Biochemist: The target is an ArsR family transcriptional regulator: MQEQDYRITLDGVPVEEDSIEAVCRSLKAASHPLRLKIMCLLKNTDMTVQEIVDHVGTTQSNVSQHLAIMRDKGLLLSSKVSNRVYYRLSDSHVALLDACSPLK

The starting minibinder is: NRYIRRIRRTLELAEDLLDILEEEEEELSEEEKEDIEAFEILFRIVERLFEKIERKGIDSERVLIATLDAFSFFLDTLIDYYERIRRKRAQ

Co-folded model of the target and the binder:
Amino acid sequence: MQEQDYRITLDGVPVEEDSIEAVCRSLKAASHPLRLKIMCLLKNTDMTVQEIVDHVGTTQSNVSQHLAIMRDKGLLLSSKVSNRVYYRLSDSHVALLDACSPLK
Amino acid sequence: NRYIRRIRRTLELAEDLLDILEEEEEELSEEEKEDIEAFEILFRIVERLFEKIERKGIDSERVLIATLDAFSFFLDTLIDYYERIRRKRAQ
């Protein structure tokens, strides 16, 4: 049984300096209620800015500002599909997302 | 270790601030209550990371500095949020 699948990043994270430093960068980027909420939304699906705005209930300008911060810190990737830009979480943050489950 | 003590102090300050916010819950909007819950979740993640660092005996200066930096950033964000709430109430 994989007991560490849903624990906060620590049980499956190597104790190598680079791995811990990556978790610390993720924590800094997630240290904001709106950014944590955005991470939880993107856990299971890619979204456009407007879809994120519809879920979190603040302005597009505010959401765009936080998305830029998260992308600059490596939490998000963006891709263009047809005429829309979609955001998704980078693969390195899955364990942090399991800790976010109560937030929705 | 001096970094371990600083990291622990940072956690203590963040916990104290979260306790203050929870005591004032009746004066908070539903959005503010959700934000505080998010900060509490982040605090638990931060706390568990530090517990692992201590339990594994990690003493790398590079790792401890990165940890202190991340935890200090979390605390600063929480302080800024608290001050924002205080200004709203003063109006």
């Amino acid at each position: 049984m994989q007991e560490q699948d849903y624990r906060i990043t620590l049980d499956g994270v190597p104790v190598e300096e680079d791995s811990i430093e990556a978790v610390c960068r993720s924590l800094k980027a997630a240290s904001h209620p709106l950014r944590l909420k955005i991470m939880c939304l993107l856990k299971n699906t890619d979204m456009t800015v407007q879809e994120i705005v519809d879920h979190v209930g603040t302005t597009q300008s505010n959401v765009s500002q936080h998305l830029a911060i998260m992308r600059d810190k490596g939490l998000l990737l963006s891709s263009k599909v047809s005429n829309r830009v979609y955001y998704r979480l980078s693969d390195s943050h899955v364990a942090l997302l399991d800790a976010c489950s109560p937030l929705k | 270790n001096r970094y371990i003590r600083r990291i622990r102090r940072t956690l203590e300050l963040a916990e104290d601030l979260l306790d203050i916010l929870e005591e004032e819950e009746e004066e908070l909007s539903e959005e503010e209550k959700e934000d505080i819950e998010a900060f509490e979740i982040l605090f638990r993640i931060v706390e568990r990371l530090f517990e692992k660092i201590e339990r594994k005996g990690i003493d790398s200066e590079r790792v401890l500095i990165a940890t202190l930096d991340a935890f200090s950033f979390f605390l600063d964000t929480l302080i800024d949020y608290y001050e924002r709430i205080r200004r709203k109430r003063a109006q």

Structural biologist: Every structure and binding change here is computed, reflecting how a model rates each variant's interface, and none is measured.

Biochemist: What does I41Y/L49G/S60K do to the binder?

Structural biologist: I41 grazes target A99, L49 grazes target L10, V23 and C24, and S60 hydrogen-bonds to target E17. Predicted affinity falls sharply, and the model cannot place the binder reliably. Glycine may weaken the helix and lysine may lose the hydrogen bond, but the effects are inseparable.

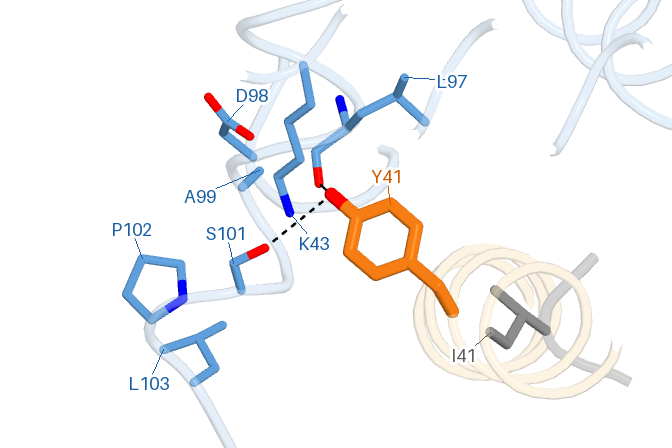
I41Y near target A99 and P102, with the old side chain gray, the new one orange and target residues blue. Here and below, any dashes link polar atoms that lie close in one sampled model; some don't hold up in repeat predictions, and the text doesn't count them.

Biochemist: And K52N/V63H?

Structural biologist: K52 brushes target L10, D11 and V13, while V63 rests on target E17 and I20. Predicted affinity is essentially unchanged. Asparagine only brushes L10 and histidine adds E21, suggesting both positions have some latitude.

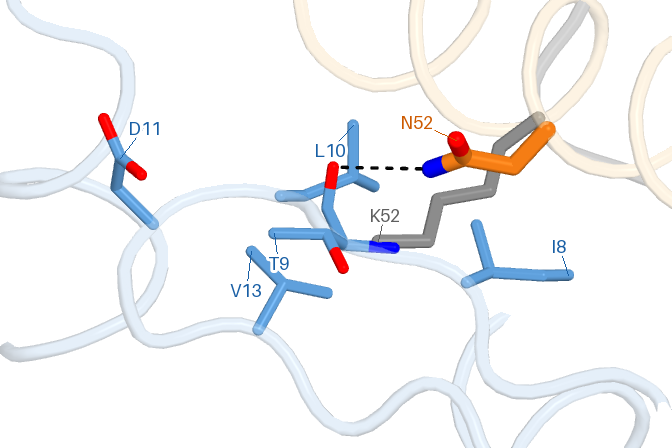
K52N beside target L10, D11 and V13.

Biochemist: How about R48I/V63L/F73H?

Structural biologist: R48 skims target L10, V63 meets target E17 and I20, and F73 lies against target K28 and S31. The candidate matches the incumbent in silico. Isoleucine finds C100, leucine adds E21 as binder R62 stops packing there, and histidine keeps only K28. Gains and losses may cancel.

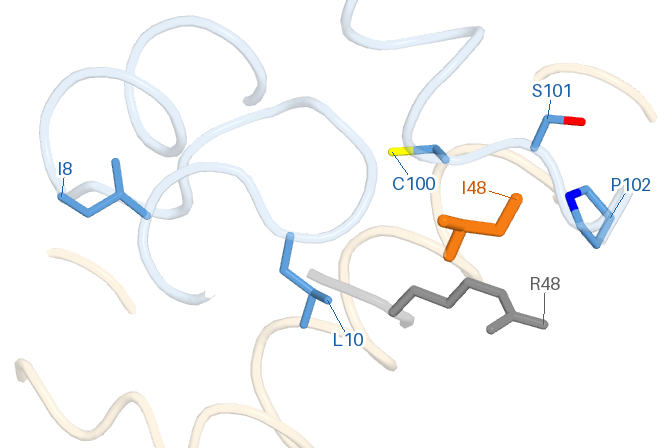
R48I near target L10 and C100.

Biochemist: What about K56M/I58F/F73A?

Structural biologist: K56 and I58 both touch target V15, and F73 covers target K28 and S31. Predicted affinity holds steady. Methionine lets go, phenylalanine spans V15 and I20, and alanine retains K28, so the ring at 73 seems dispensable.

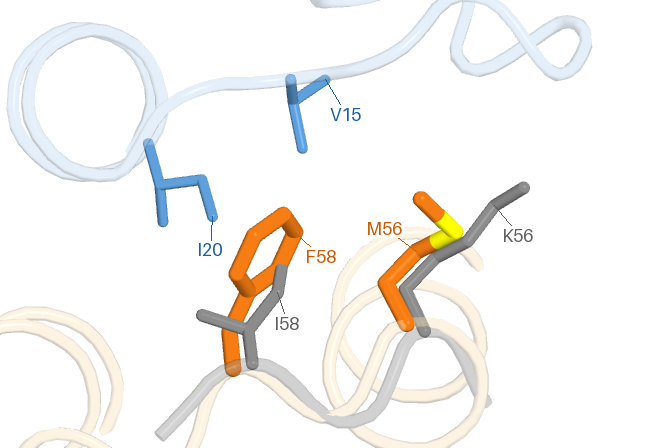
I58F and K56M beside target V15 and I20.

Biochemist: And F39L/F73Y?

Structural biologist: F39 sits on target P33, and F73 on target K28 and S31. By the model, binding is about as likely as before. Both conservative replacements preserve their contacts.

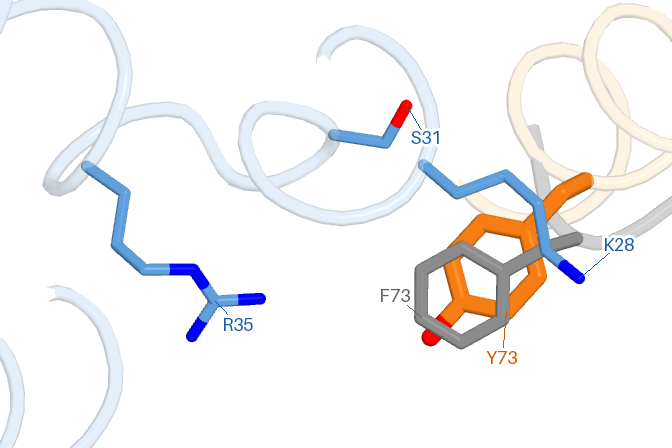
F73Y beside target K28 and S31.

Biochemist: What happens with E37R/I45V?

Structural biologist: E37 has no consistent partner, while I45 contacts target L96 and A99. Predicted affinity barely moves. Arginine also stays free, valine keeps both partners, and binder L49 settles against V23. A smaller hydrophobic residue apparently suffices at 45.

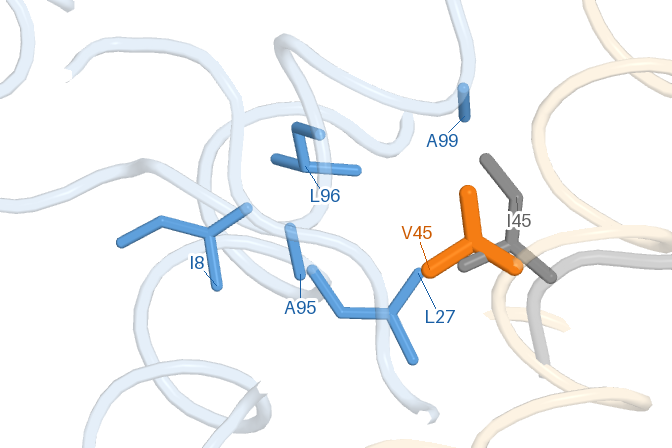
I45V near target L96 and A99.

Biochemist: How does S60Y/A70E fare?

Structural biologist: S60 hydrogen-bonds to target E17, and A70 nestles against target C24 and K28. The candidate badly underperforms in silico, with no dependable binding arrangement. Tyrosine could disrupt the hydrogen bond, or glutamate could force charge and bulk into a snug spot.

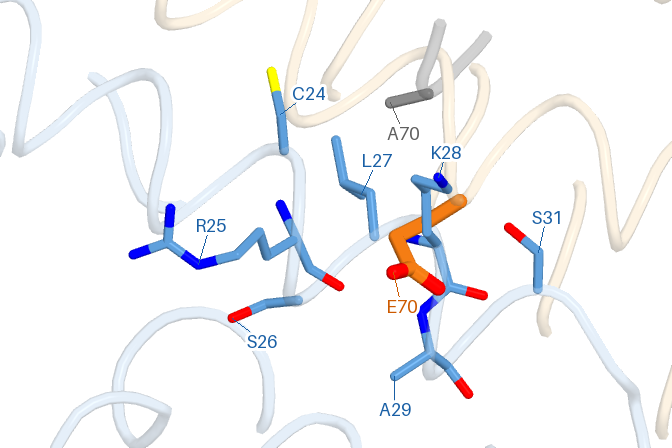
A70E near target C24 and K28, overlaid on the earlier design's pose.

Biochemist: And L42I/F73D?

Structural biologist: L42 contacts target A30, S31 and L36, and F73 target K28 and S31. Predicted affinity increases, making this the incumbent. Isoleucine trades A30 for H32, aspartate forms a salt bridge with K28, and binder A66 meets C24. Charge pairing could explain what histidine, alanine and tyrosine missed at 73, though L42I may contribute.

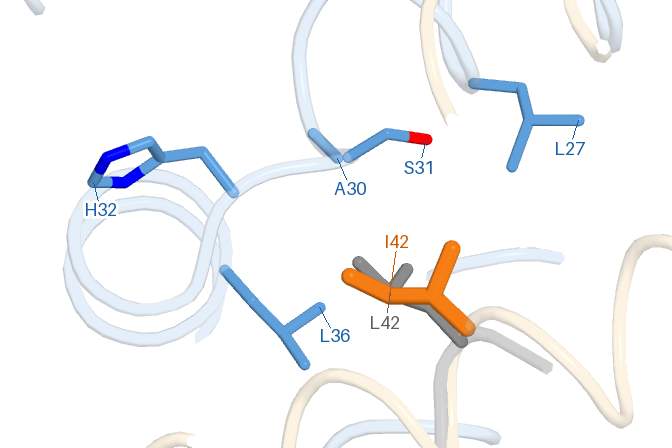
L42I among target A30, S31, H32 and L36.

Biochemist: What does K52G/A70D do?

Structural biologist: K52 now grazes target L10, D11 and V15, while A70 still abuts target C24 and K28. This candidate is far less likely to bind, by the model, which finds no convincing placement. Both acidic replacements at 70 accompany a collapse, suggesting little room there despite the nearby lysine. Glycine could also destabilize its helix.

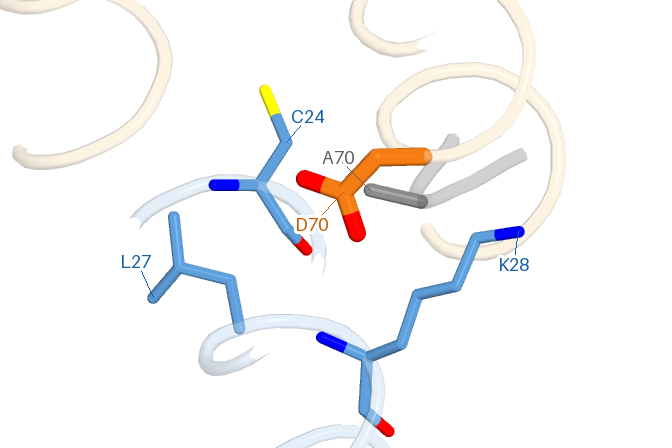
A70D near target C24, L27 and K28.

Biochemist: How about L49F/T77L?

Structural biologist: L49 lightly touches target L10, I20, V23 and C24, and T77 rests on target H32. Predicted affinity is much lower. The binder shifts, with phenylalanine on I20, V23 and C24 and leucine on S31. Binder R48 loses L10 and binder F74 loses S31, so the shift may cost more than the new packing returns.

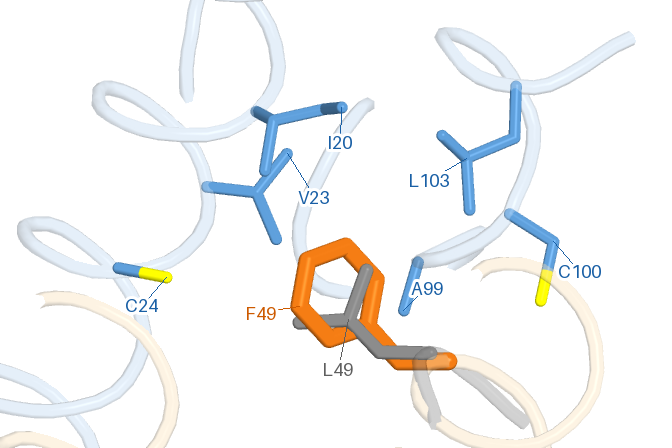
L49F near target I20, V23 and C24, with the old binder overlaid on the new pose.

Biochemist: And I41W/R62N?

Structural biologist: I41 now packs against target L36, A99, P102 and L103, and R62 forms salt bridges with target E17, D18 and E21. Predicted affinity drops steeply. The binder moves, tryptophan lands on M39, and asparagine merely grazes E21. Binder T77 gains a hydrogen bond to S31's backbone, but binder I42 and F74 leave that residue. Excess bulk and lost charge pairing are both plausible causes.

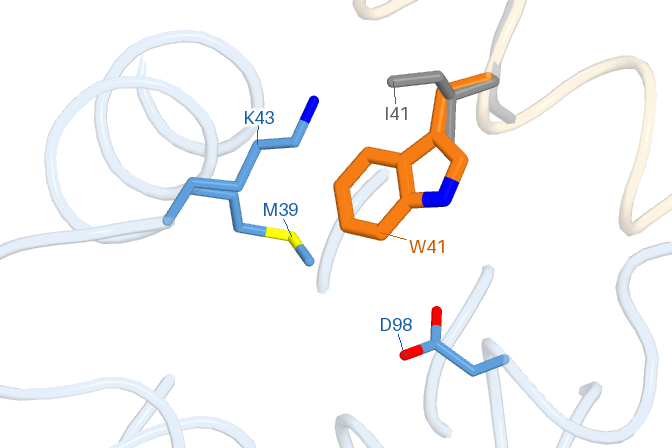
I41W near target M39 and K43, with the old binder overlaid on the new pose.

Biochemist: What about D35Y/A38T?

Structural biologist: Both original residues lie against target P33. The candidate underperforms by a wide margin in silico. The binder repositions: tyrosine keeps P33, threonine moves to L36, and binder F39 loses P33. Larger side chains probably disturb the close fit around the proline.

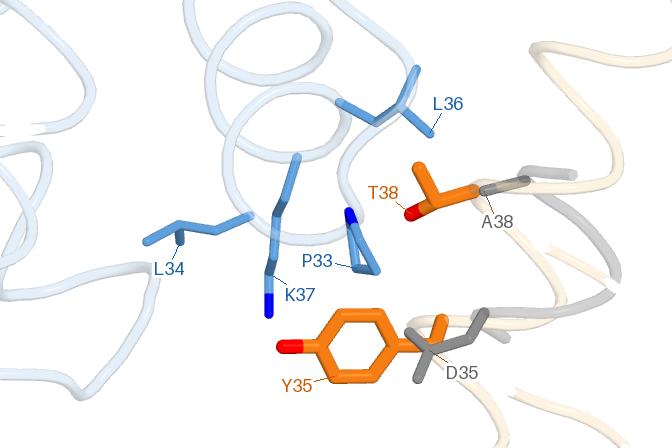
A38T and D35Y near target P33 and L36.

Biochemist: How does I41F/R62E compare?

Structural biologist: I41 occupies the patch around target L36 and A99, and R62 pairs with target E17, D18 and E21. Predicted affinity decreases. Phenylalanine contacts L10, D98 and A99, while glutamate sits near the like-charged E21. Repulsion is a likely cost, although every aromatic tried at 41 also accompanies a decline.

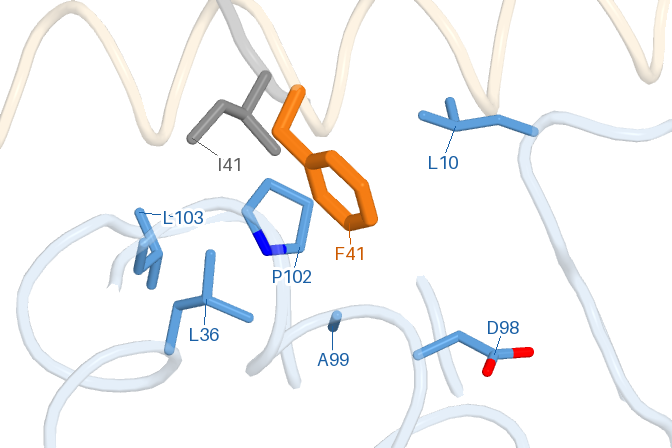
I41F among target L10, L36, D98 and A99.

Biochemist: And R48A/L49Y?

Structural biologist: R48 leans on target L10, while L49 only skims target L10, I20, V23 and C24. This candidate outperforms the incumbent in silico and succeeds it. Alanine touches I8 and L10. Tyrosine packs against L10, V13, V15, I20, V23 and L27 and hydrogen-bonds to P14's backbone, while binder I53 and I58 gain V15. Phenylalanine lacks the hydroxyl for that bond, which may matter, but its candidate also differed at 48 and 77.

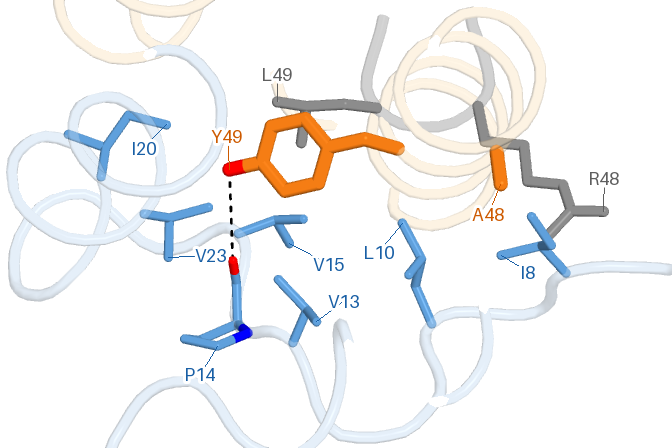
L49Y and R48A beside target I8, L10, P14 and V23.

Biochemist: What comes of K52R/V63A/T77Q?

Structural biologist: K52 now hydrogen-bonds to the backbone of target L10, D11 and V13. V63 contacts target E17 and I20, and T77 grazes target S31 and H32. Predicted affinity stays level. Arginine keeps the bonds to L10 and V13, alanine retains only I20, and glutamine bonds to S31's backbone, apparently an even trade.

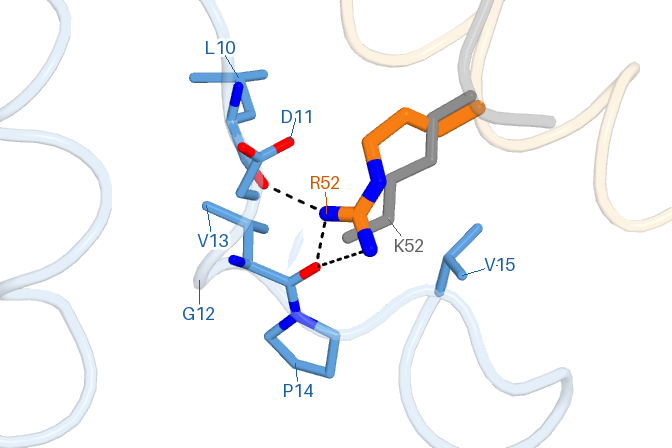
K52R beside target L10, D11 and V13.

Biochemist: And K52R/V63A/T67V?

Structural biologist: K52 and V63 start with those same contacts, and T67 brushes target I20 and C24. By the model, this candidate is more likely to bind, so it becomes the incumbent. Arginine and alanine behave much as before, valine packs against C24, and binder R62 and A66 pack against E21. Exchanging a hydroxyl for a methyl plausibly suits that nonpolar spot, though omitting T77Q could also matter.

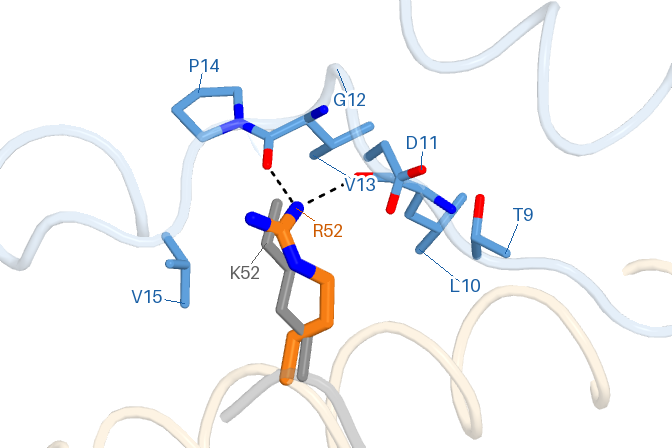
K52R alongside target L10, V13 and V15.

Biochemist: What about E27L/T77Q?

Structural biologist: Binder E27 has no stable target contact, and T77 just reaches target S31 and H32. Predicted affinity is lower, so the incumbent stays. Leucine remains unengaged, while glutamine bonds to S31's backbone and touches H32. The contacts don't explain the decline.

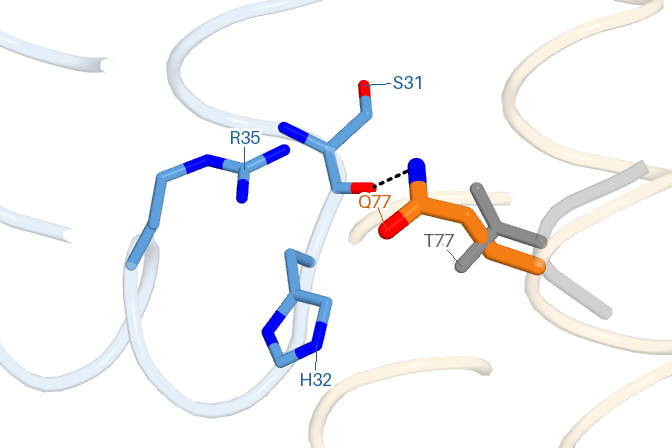
T77Q beside target S31 and H32.

Biochemist: Which design comes out best?

Structural biologist: The one carrying L42I/R48A/L49Y/K52R/V63A/T67V/F73D, with a confidently modelled interface and far higher predicted affinity than the start: NRYIRRIRRTLELAEDLLDILEEEEEELSEEEKEDIEAFEIIFRIVEAYFERIERKGIDSERALIAVLDAFSDFLDTLIDYYERIRRKRAQ

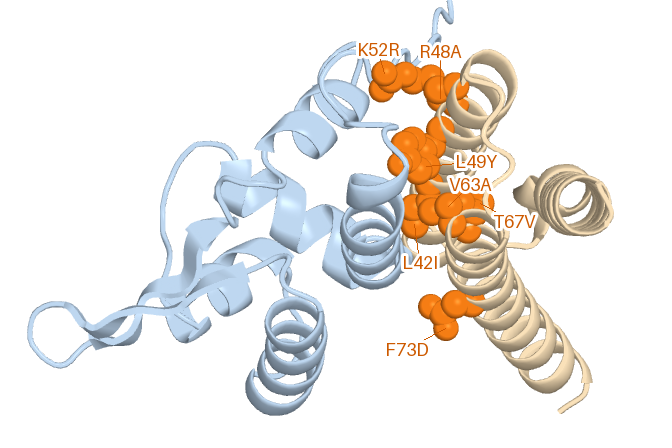
The final complex, with the target pale blue, the binder pale orange and side chains differing from the start as orange spheres.

Biochemist: So what does this target want?

Structural biologist: The predictions favor a hydrophobic center with well-placed polar groups. Binder Y49 packs among target L10, V13, V23 and L27, and both it and lysine or arginine at 52 hydrogen-bond to the target loop's backbone. Aliphatic residues at binder 41, 42 and 45 cover target L36, S31 and A99. Small ones suit binder 38 against target P33, 48 against L10, and 66, 67 and 70 around C24.

At the edges, the model favors serine at binder 60 for target E17, arginine at 62 for E21, and acids at 34 for K37 and at 69 and 73 for K28. Positions 63 and 73 tolerate variety.

It appears to disfavor aromatics at 41, acids at 70, glycine at 49 or 52, extra bulk at 35, 38, 60 or 77, and losing the positive charge at 62. Because replacements always come in combination, each preference remains an inference.